# Side-chain substitutions in a minibinder for a Morganella morganii DUF1460 protein

The target was the DUF1460 domain-containing protein of Morganella morganii.

Target sequence: MGSPGSPEILVADLNALDCFTFLDYTEALKRSPQQQNFRNRLMHIRYKNGEVNYYQRRHFLSDWVSGPQPVAQDITRQLSPDYRVTHKMLNQKKNGSRYIPDIPVTARDITWLPVSALTPAVLSQLQTGDYIGIYSDRPGLDVSHAGVIIRTPDGLFLRNASSKRNEQRVIDSPLRTYLQNKTGIVVYRSAFAP

Starting minibinder: GFDFDKIKKIVAKQVKEEKMKNEEDFIDYRLKIAVLIVLEPKYEELFEKEFKNGSKRVKELFKKALEDLEYFVKYGGFFGEEEDN

The two are predicted to dock like this:
């Protein structure tokens, strides 16, 4: 995974984005169980139009549900009528500078569910493999973190790549507990039919 | 929905049957194993058991997958991935 800036600066900006590497690996794995094509699937998931370069990389989670060849379908508004839509100038900080160097600022409407909308009926619609983005109030960002839904007999979990100081690994967080201090979520479901 | 256990079983079976016919296949399988363990840590012990009595090639593949896993845990990605300039 390439980086145009210093590792420390990019890591700080990419802490919310490093989890997206986990998601594109998950989707690539889903699309390649029988065939030895994992790297090819990964490249088409990670890069818009299948063009492998920094400028075509999907740098924002909502890039996954945009354009002519989306990786996933945004199912957020289908889960509850209580969804919100917020207009974002993706990549543009409050002061006008960019989070990610040399990437255009893109106007985009982000559809999200406030945490108050996540009733048991809504949560029951989530499936293992669904992608959750944590909606960000920050100007210019769609989400601050992301993970994969894991439904088990013991409950509903968010599997995510933790960047916490003492946890440099994938962890399962109980979804309701994880979301207690969050604004809301986006929910994206893989466009790939198994 | 999505069933990681099913995918794990497919990958393990293919590796035990030595379906890696060339270096590209070998790399493909080692990355899949590393990602599966990232997604479900319990799979590390299950893969170890599955491959314990395998050929030298199978054991080397698993060893390389564990190296990839350690790299991912430390750096958030896999070594050797490239972007065009």
């Amino acid at each position: 995974m390439g980086s145009p800036g210093s590792p420390e600066i990019l890591v700080a900006d990419l802490n919310a984005l490093d989890c997206f590497t986990f998601l594109d690996y998950t989707e690539a794995l889903k699309r390649s169980p029988q065939q030895q094509n994992f790297r090819n699937r990964l490249m088409h998931i990670r890069y818009k139009n299948g063009e492998v370069n920094y400028y075509q990389r999907r740098h924002f989670l909502s890039d996954w549900v945009s354009g002519p060849q989306p990786v996933a379908q945004d199912i957020t508004r289908q889960l509850s009528p209580d969804y919100r839509v917020t207009h974002k100038m993706l990549n543009q900080k409050k002061n006008g500078s960019r989070y990610i160097p040399d990437i255009p600022v893109t106007a985009r409407d982000i559809t999200w569910l406030p945490v108050s909308a996540l009733t048991p009926a809504v949560l029951s619609q989530l499936q293992t493999g669904d992608y959750i983005g944590i909606y960000s109030d920050r100007p210019g960002l769609d989400v601050s973190h992301a993970g994969v839904i894991i439904r088990t007999p013991d409950g509903l979990f968010l599997r995510n790549a933790s960047s916490k100081r003492n946890e440099q690994r994938v962890i399962d967080s109980p979804l309701r507990t994880y979301l207690q201090n969050k604004t809301g979520i986006v929910v994206y479901r893989s466009a790939f039919a198994p | 929905g999505f069933d990681f256990d099913k995918i794990k079983k497919i990958v393990a079976k293919q590796v035990k049957e030595e379906k890696m016919k060339n270096e590209e296949d070998f790399i493909d399988y080692r990355l899949k194993i590393a990602v599966l363990i990232v997604l479900e840590p319990k799979y590390e012990e299950l893969f170890e058991k599955e491959f314990k009595n395998g050929s030298k090639r199978v054991k080397e593949l698993f060893k390389k997958a564990l190296e990839d896993l350690e790299y991912f845990v430390k750096y958030g990605g896999f070594f050797g991935e490239e972007e065009d300039n």

All structures and effects on binding described here were computed predictions, not measurements.

Step 1. D28S, E81M and D84V together were predicted to make the binder much looser than the starting design. Binder D28 had hydrogen-bonded to the backbone of target N37 and F38, while binder E81 had bonded to target Y25 and formed a salt bridge with R46. Binder D84 had only grazed target V52. Removing these carboxylates plausibly cost polar anchors, but the variant could not be placed reliably, and no substitution could be singled out.

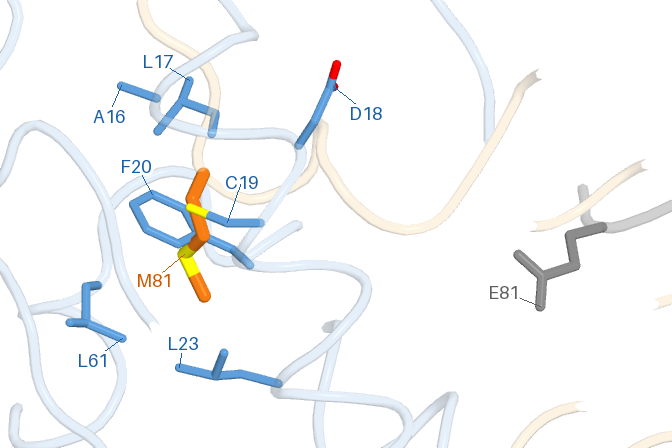
E81M, with the variant laid onto the earlier pose near target L17, D18 and C19; the old side chain is gray, the new one orange and the target's residues blue. Each close-up shows one of several predicted models, with close polar atoms joined by dashes; the discussion ignores those that don't recur across predictions.

Step 2. K32M, placed in the starting design, shifted predicted binding favorably. The lysine, in the binder's second helix, had lain against target L29 and F38 and hydrogen-bonded to the backbone of S32 and Q35. Methionine gave up those bonds but kept the hydrophobic contacts, suggesting that an uncharged side chain suited this patch better. The pose moved, and binder D28 gained a salt bridge with target R39. K32M was carried forward.

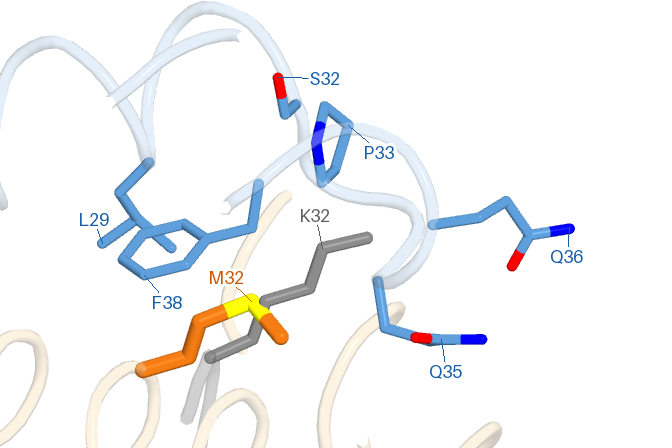
K32M beside target L29, S32, Q35 and F38.

Step 3. Under F2Y and V73F, the computed interface became stronger than that of the best design so far. Near the binder's N terminus, tyrosine preserved the contacts with target K30 and P194 and the backbone pairing with T128, and added a hydrogen bond to the backbone of F192. Binder F73, in the fourth helix, only brushed target N160, A161 and R165. The new hydroxyl offered the clearer explanation, but neither substitution was tested alone. Both were kept.

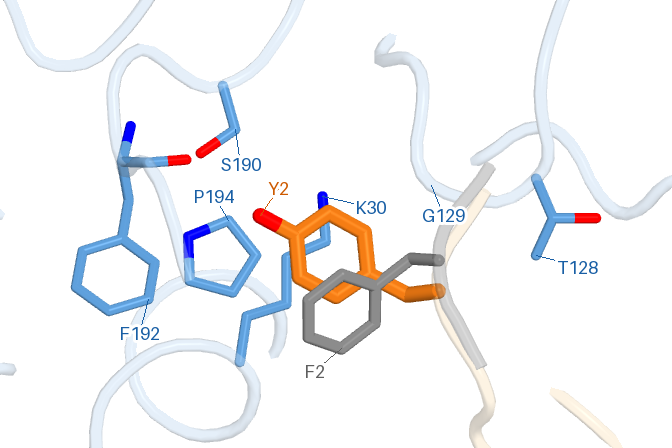
F2Y among target K30, T128, F192 and P194.

Step 4. D68E was expected to give a much looser binder than the best design so far. The aspartate, in the binder's fourth helix, had scarcely reached target L17, and the glutamate made no lasting contact. The pose shifted, separating binder Q14 from target P33 and Q34, and binder V35 from target F22. Local contacts did not explain so large an effect from one added methylene, and the substitution was dropped.

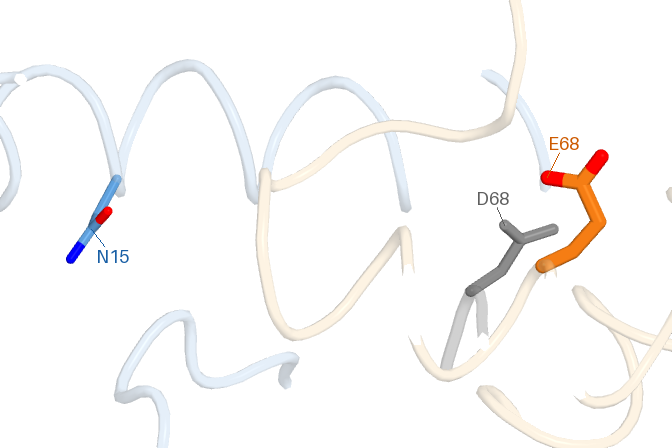
D68E near target N15.

Step 5. R30A with F78L, introduced into the best design so far, shifted predicted binding very unfavorably. Binder R30 had made no consistent contact with the target, whereas F78, in the binder's C-terminal loop, had rested against target V143, S144 and H145. The variant had no dependable placement. Loss of the aromatic ring or of a structural role for the arginine could have been responsible, and neither substitution was retained.

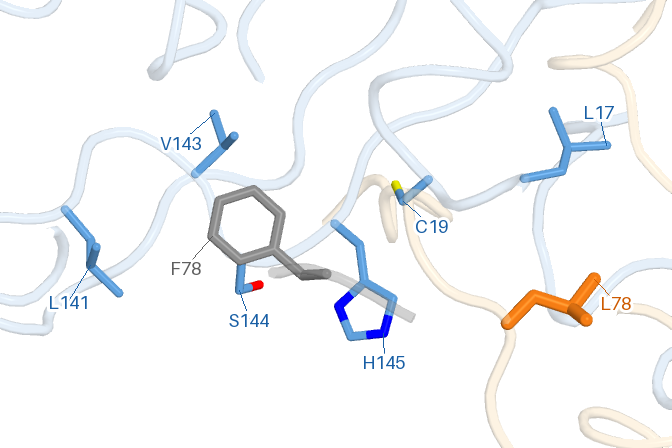
F78L, with the variant laid onto the earlier pose beside target V143, S144 and H145.

Step 6. With M32K and E83Y, the modelled interface became much weaker. The restored lysine again hydrogen-bonded to the backbone of target S32 and Q35, but the pose moved, and binder Y2 lost target P194 while binder V35 lost target F22. Binder position 83 went from a marginal contact with target R138 to no persistent contact. The result agreed with step 2 in disfavoring lysine, although E83Y may have contributed. Both were discarded.

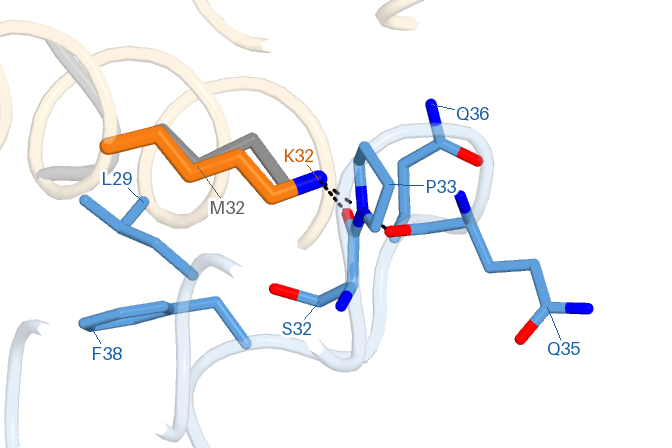
M32K, with the old binder laid onto the new pose near target L29, S32, Q35 and F38.

Step 7. V35S was predicted to loosen binding greatly relative to the best design so far. Valine, in the binder's second helix, had nestled among target L17, F22, Y25, T26 and L29; the smaller, polar serine reached only Y25. Binder F4 also lost its hold on target T26, T128 and I150. With these neighbors and in this pose, valine apparently supplied packing that nothing else replaced, and it was retained.

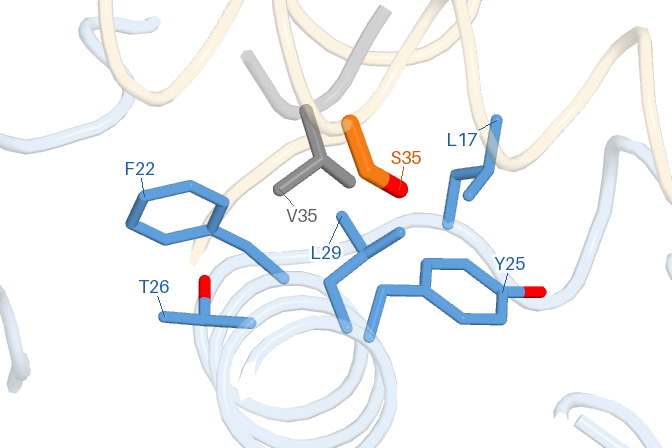
V35S among target L17, F22, Y25, T26 and L29.

Step 8. I27V and L36F, placed together in the best design so far, moved computed binding sharply in the unfavorable direction. Both residues at binder position 27 were peripheral, and F36 met target L29 as the leucine had. The pose nevertheless changed, costing binder Q14 its contacts with target P33 and Q34, and binder V35 its contact with target F22. The bulkier ring may have displaced the helix, but its effect was not isolated. Neither was kept.

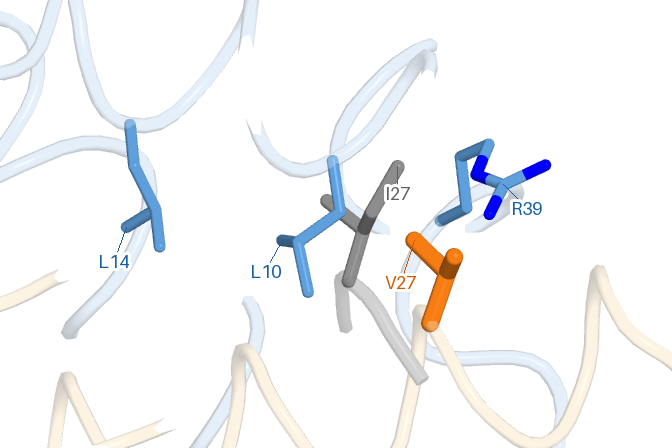
I27V near target L10, L14 and R39.

Step 9. Under V35I and E40D, the predicted interface became weaker. Although larger than valine, binder I35 kept only target F22 and Y25, losing L17, T26 and L29. Just past the second helix, binder E40 had formed a salt bridge with target R159, which the shorter aspartate hardly reached. Poorer fit and insufficient reach were both plausible causes, and the pair was set aside.

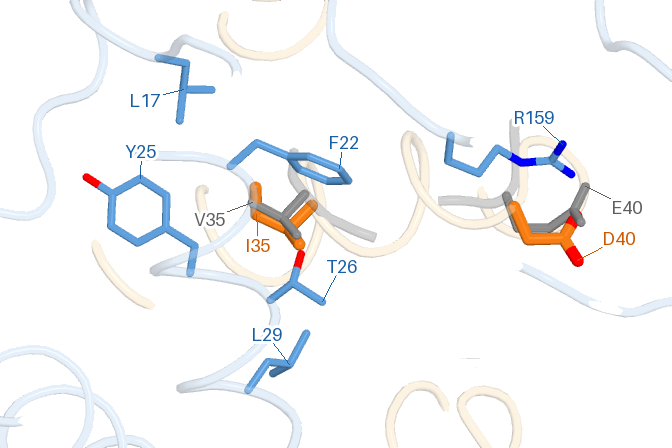
V35I and E40D with target F22, Y25, L29 and R159.

Step 10. D28V, E70W and G76N were expected to make the binder far looser than the best design so far. Valine could not reproduce the salt bridge from binder D28 to target R39. Binder E70 had had no stable partner on the target, and G76 had lightly touched target L17, D18, C19 and A161, where a side chain might have caused crowding. No trustworthy pose emerged to distinguish these effects, and all were dropped.

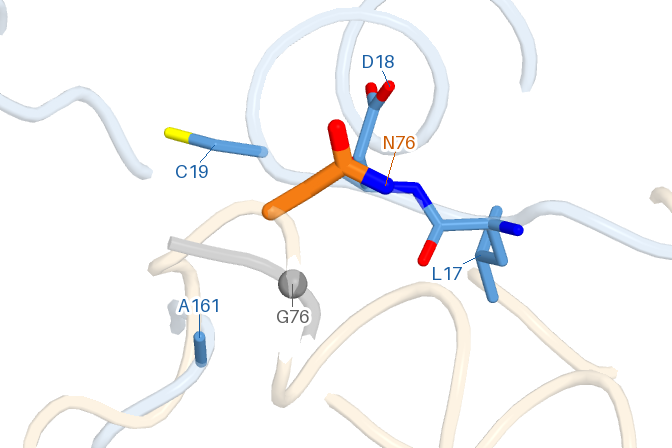
G76N, with the variant laid onto the earlier pose near target L17, D18, C19 and A161.

Step 11. M32Q, V35S and V38L, introduced into the best design so far, shifted predicted binding favorably. Binder Q32 kept contact with target F38, and binder S35 touched only target L29. Binder L38 extended beyond the valine's partner, target F22, to Y25 and A161. The pose moved, bringing binder G1 to target Q127 and binder I27 to target R39. Since V35S alone had been costly, its companions apparently compensated, perhaps through the leucine's longer reach. All three were carried forward.

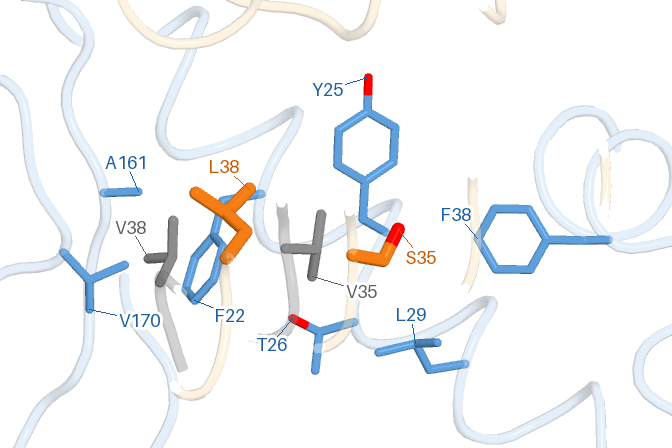
V35S and V38L beside target F22, Y25, L29 and A161.

Step 12. With F78L alone, the computed interface became much weaker. Binder F78 by then lay against target Y25 and bonded to it through its backbone. Leucine preserved both interactions, but the pose shifted, and binder F72 lost target A161 while binder Y2 lost target A193. The local contacts did not account for the result, though the ring may have helped position the loop. As in step 5, phenylalanine stayed.

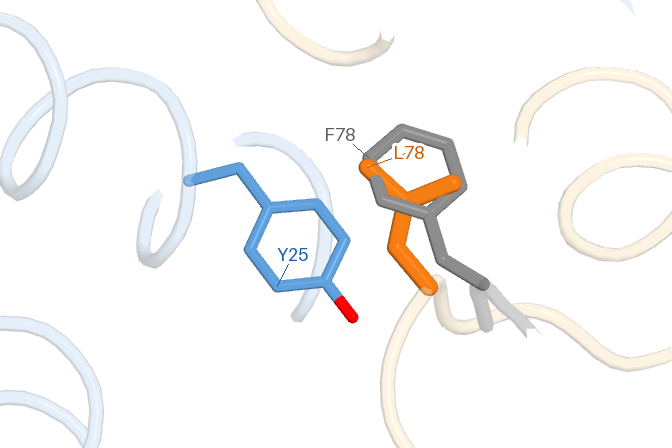
F78L beside target Y25.

Step 13. G1P, V11Q and F73Y were predicted to yield a much looser binder than the best design so far. Binder G1 had donated or accepted a backbone hydrogen bond at target Q127, which proline's constrained backbone might have disturbed. Binder F73 had lain along target Q168 and R169, and V11 had made no regular target contact. The variant could not be positioned with confidence, leaving the cause unresolved, and none was adopted.

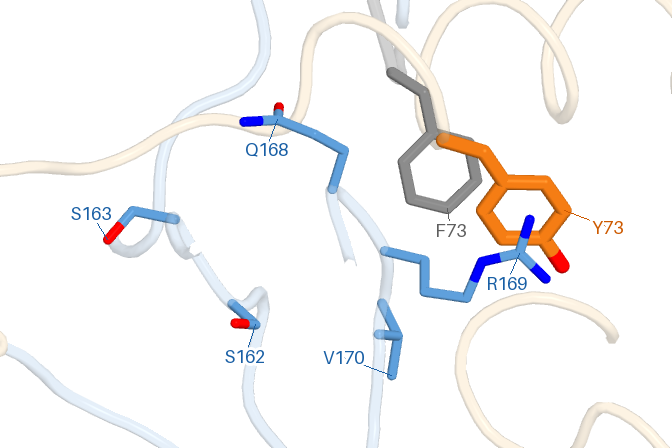
F73Y near target S162, Q168 and R169.

Step 14. D28E, placed in the best design so far, shifted modelled binding very unfavorably and left no reliable pose. Binder D28 had fitted against target N37 and F38, bonding to the backbone of R39 and pairing with its charge. Glutamate kept the charge but lengthened the side chain, suggesting that the carboxylate's exact position mattered. This was consistent with the serine and valine variants of steps 1 and 10, and aspartate remained.

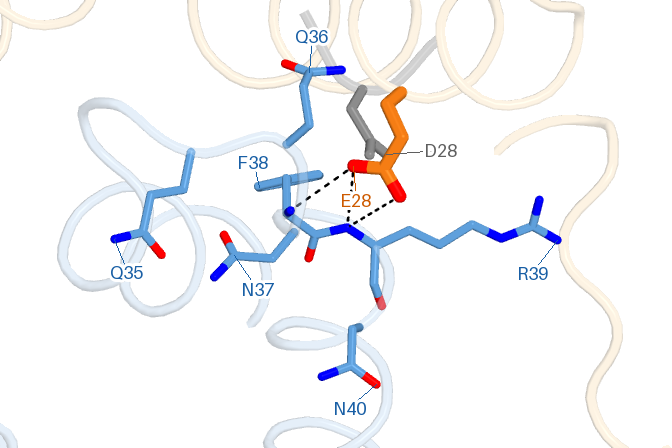
D28E beside target N37, F38 and R39.

Step 15. Under M20F and L31M, the predicted interface became stronger. Binder position 20, in a loop, made no sustained target contact with either residue, and M31 met target F38 and R39 just as leucine had. Elsewhere, binder I10 and Q14 gained contact with target Q34, while binder Y2 lost target A193. The benefit therefore seemed indirect and could not be assigned to either substitution. Both were kept.

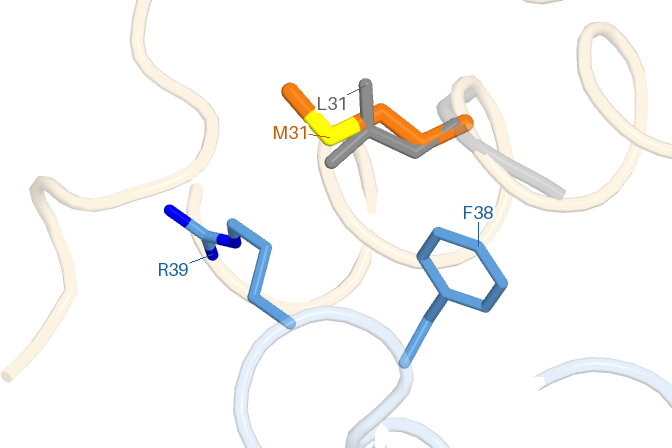
L31M beside target F38 and R39.

Step 16. L39E was expected to make the binder much looser than the best design so far. Binder L39 had rested on target F22 and bonded through its backbone to R159. Glutamate kept these interactions, adding a hydrogen bond to target T26 and a salt bridge with R159. However, binder F4 lost target K30 and G129, and binder E40 came near the like charge of target D172. Desolvating a carboxylate beside an aromatic ring may have outweighed the new bonds. Leucine was retained.

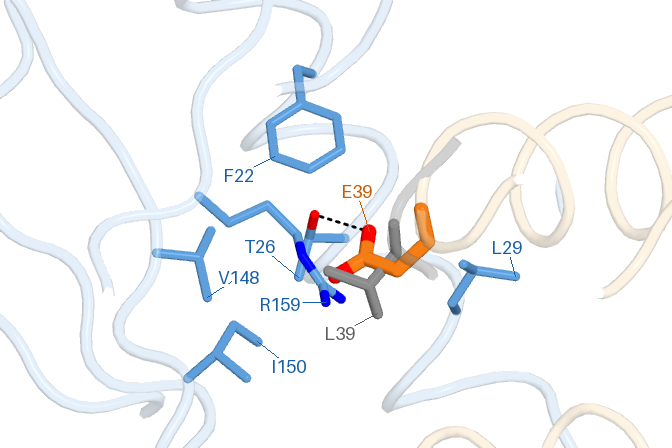
L39E among target F22, T26 and R159.

The best design overall came from step 15 and differed from the start by F2Y, M20F, L31M, K32Q, V35S, V38L and V73F. Its predicted binding was far better than the start's, and its interface was modelled with confidence.

Final minibinder: GYDFDKIKKIVAKQVKEEKFKNEEDFIDYRMQIASLILLEPKYEELFEKEFKNGSKRVKELFKKALEDLEYFFKYGGFFGEEEDN

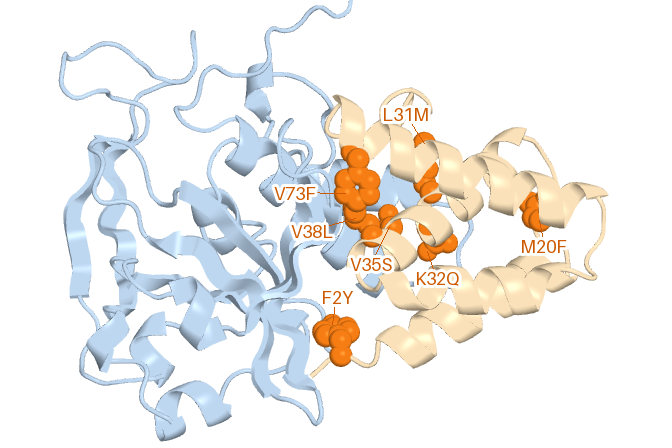
The final complex, with the target pale blue, the binder pale orange and the side chains that differ from the start as orange spheres.

The predictions favored a largely nonpolar second helix facing target F22, Y25, L29 and F38, with methionine at binder position 31 and leucine at 36, 38 and 39. Position 32 fared better uncharged, as methionine or glutamine. Position 35 preferred valine to serine until Q32 and L38 accompanied the change. Aromatic residues flanked this core: binder Y2 and F4 around target K30 and T128, and binder F72, F73 and F78 around target Y25, A161 and Q168.

The favored design also set carboxylates against target arginines: binder E24 and D28 at R39, E40 at R159, and E81 and E82 at R46. Of these, only D28 was tested alone, and it appeared to need aspartate's short reach. The predictions argued against lysine at binder position 32, glutamate at 28, 39 or 68, and leucine at 78. Neither an added salt bridge nor a chemically conservative substitution was enough to ensure better predicted binding.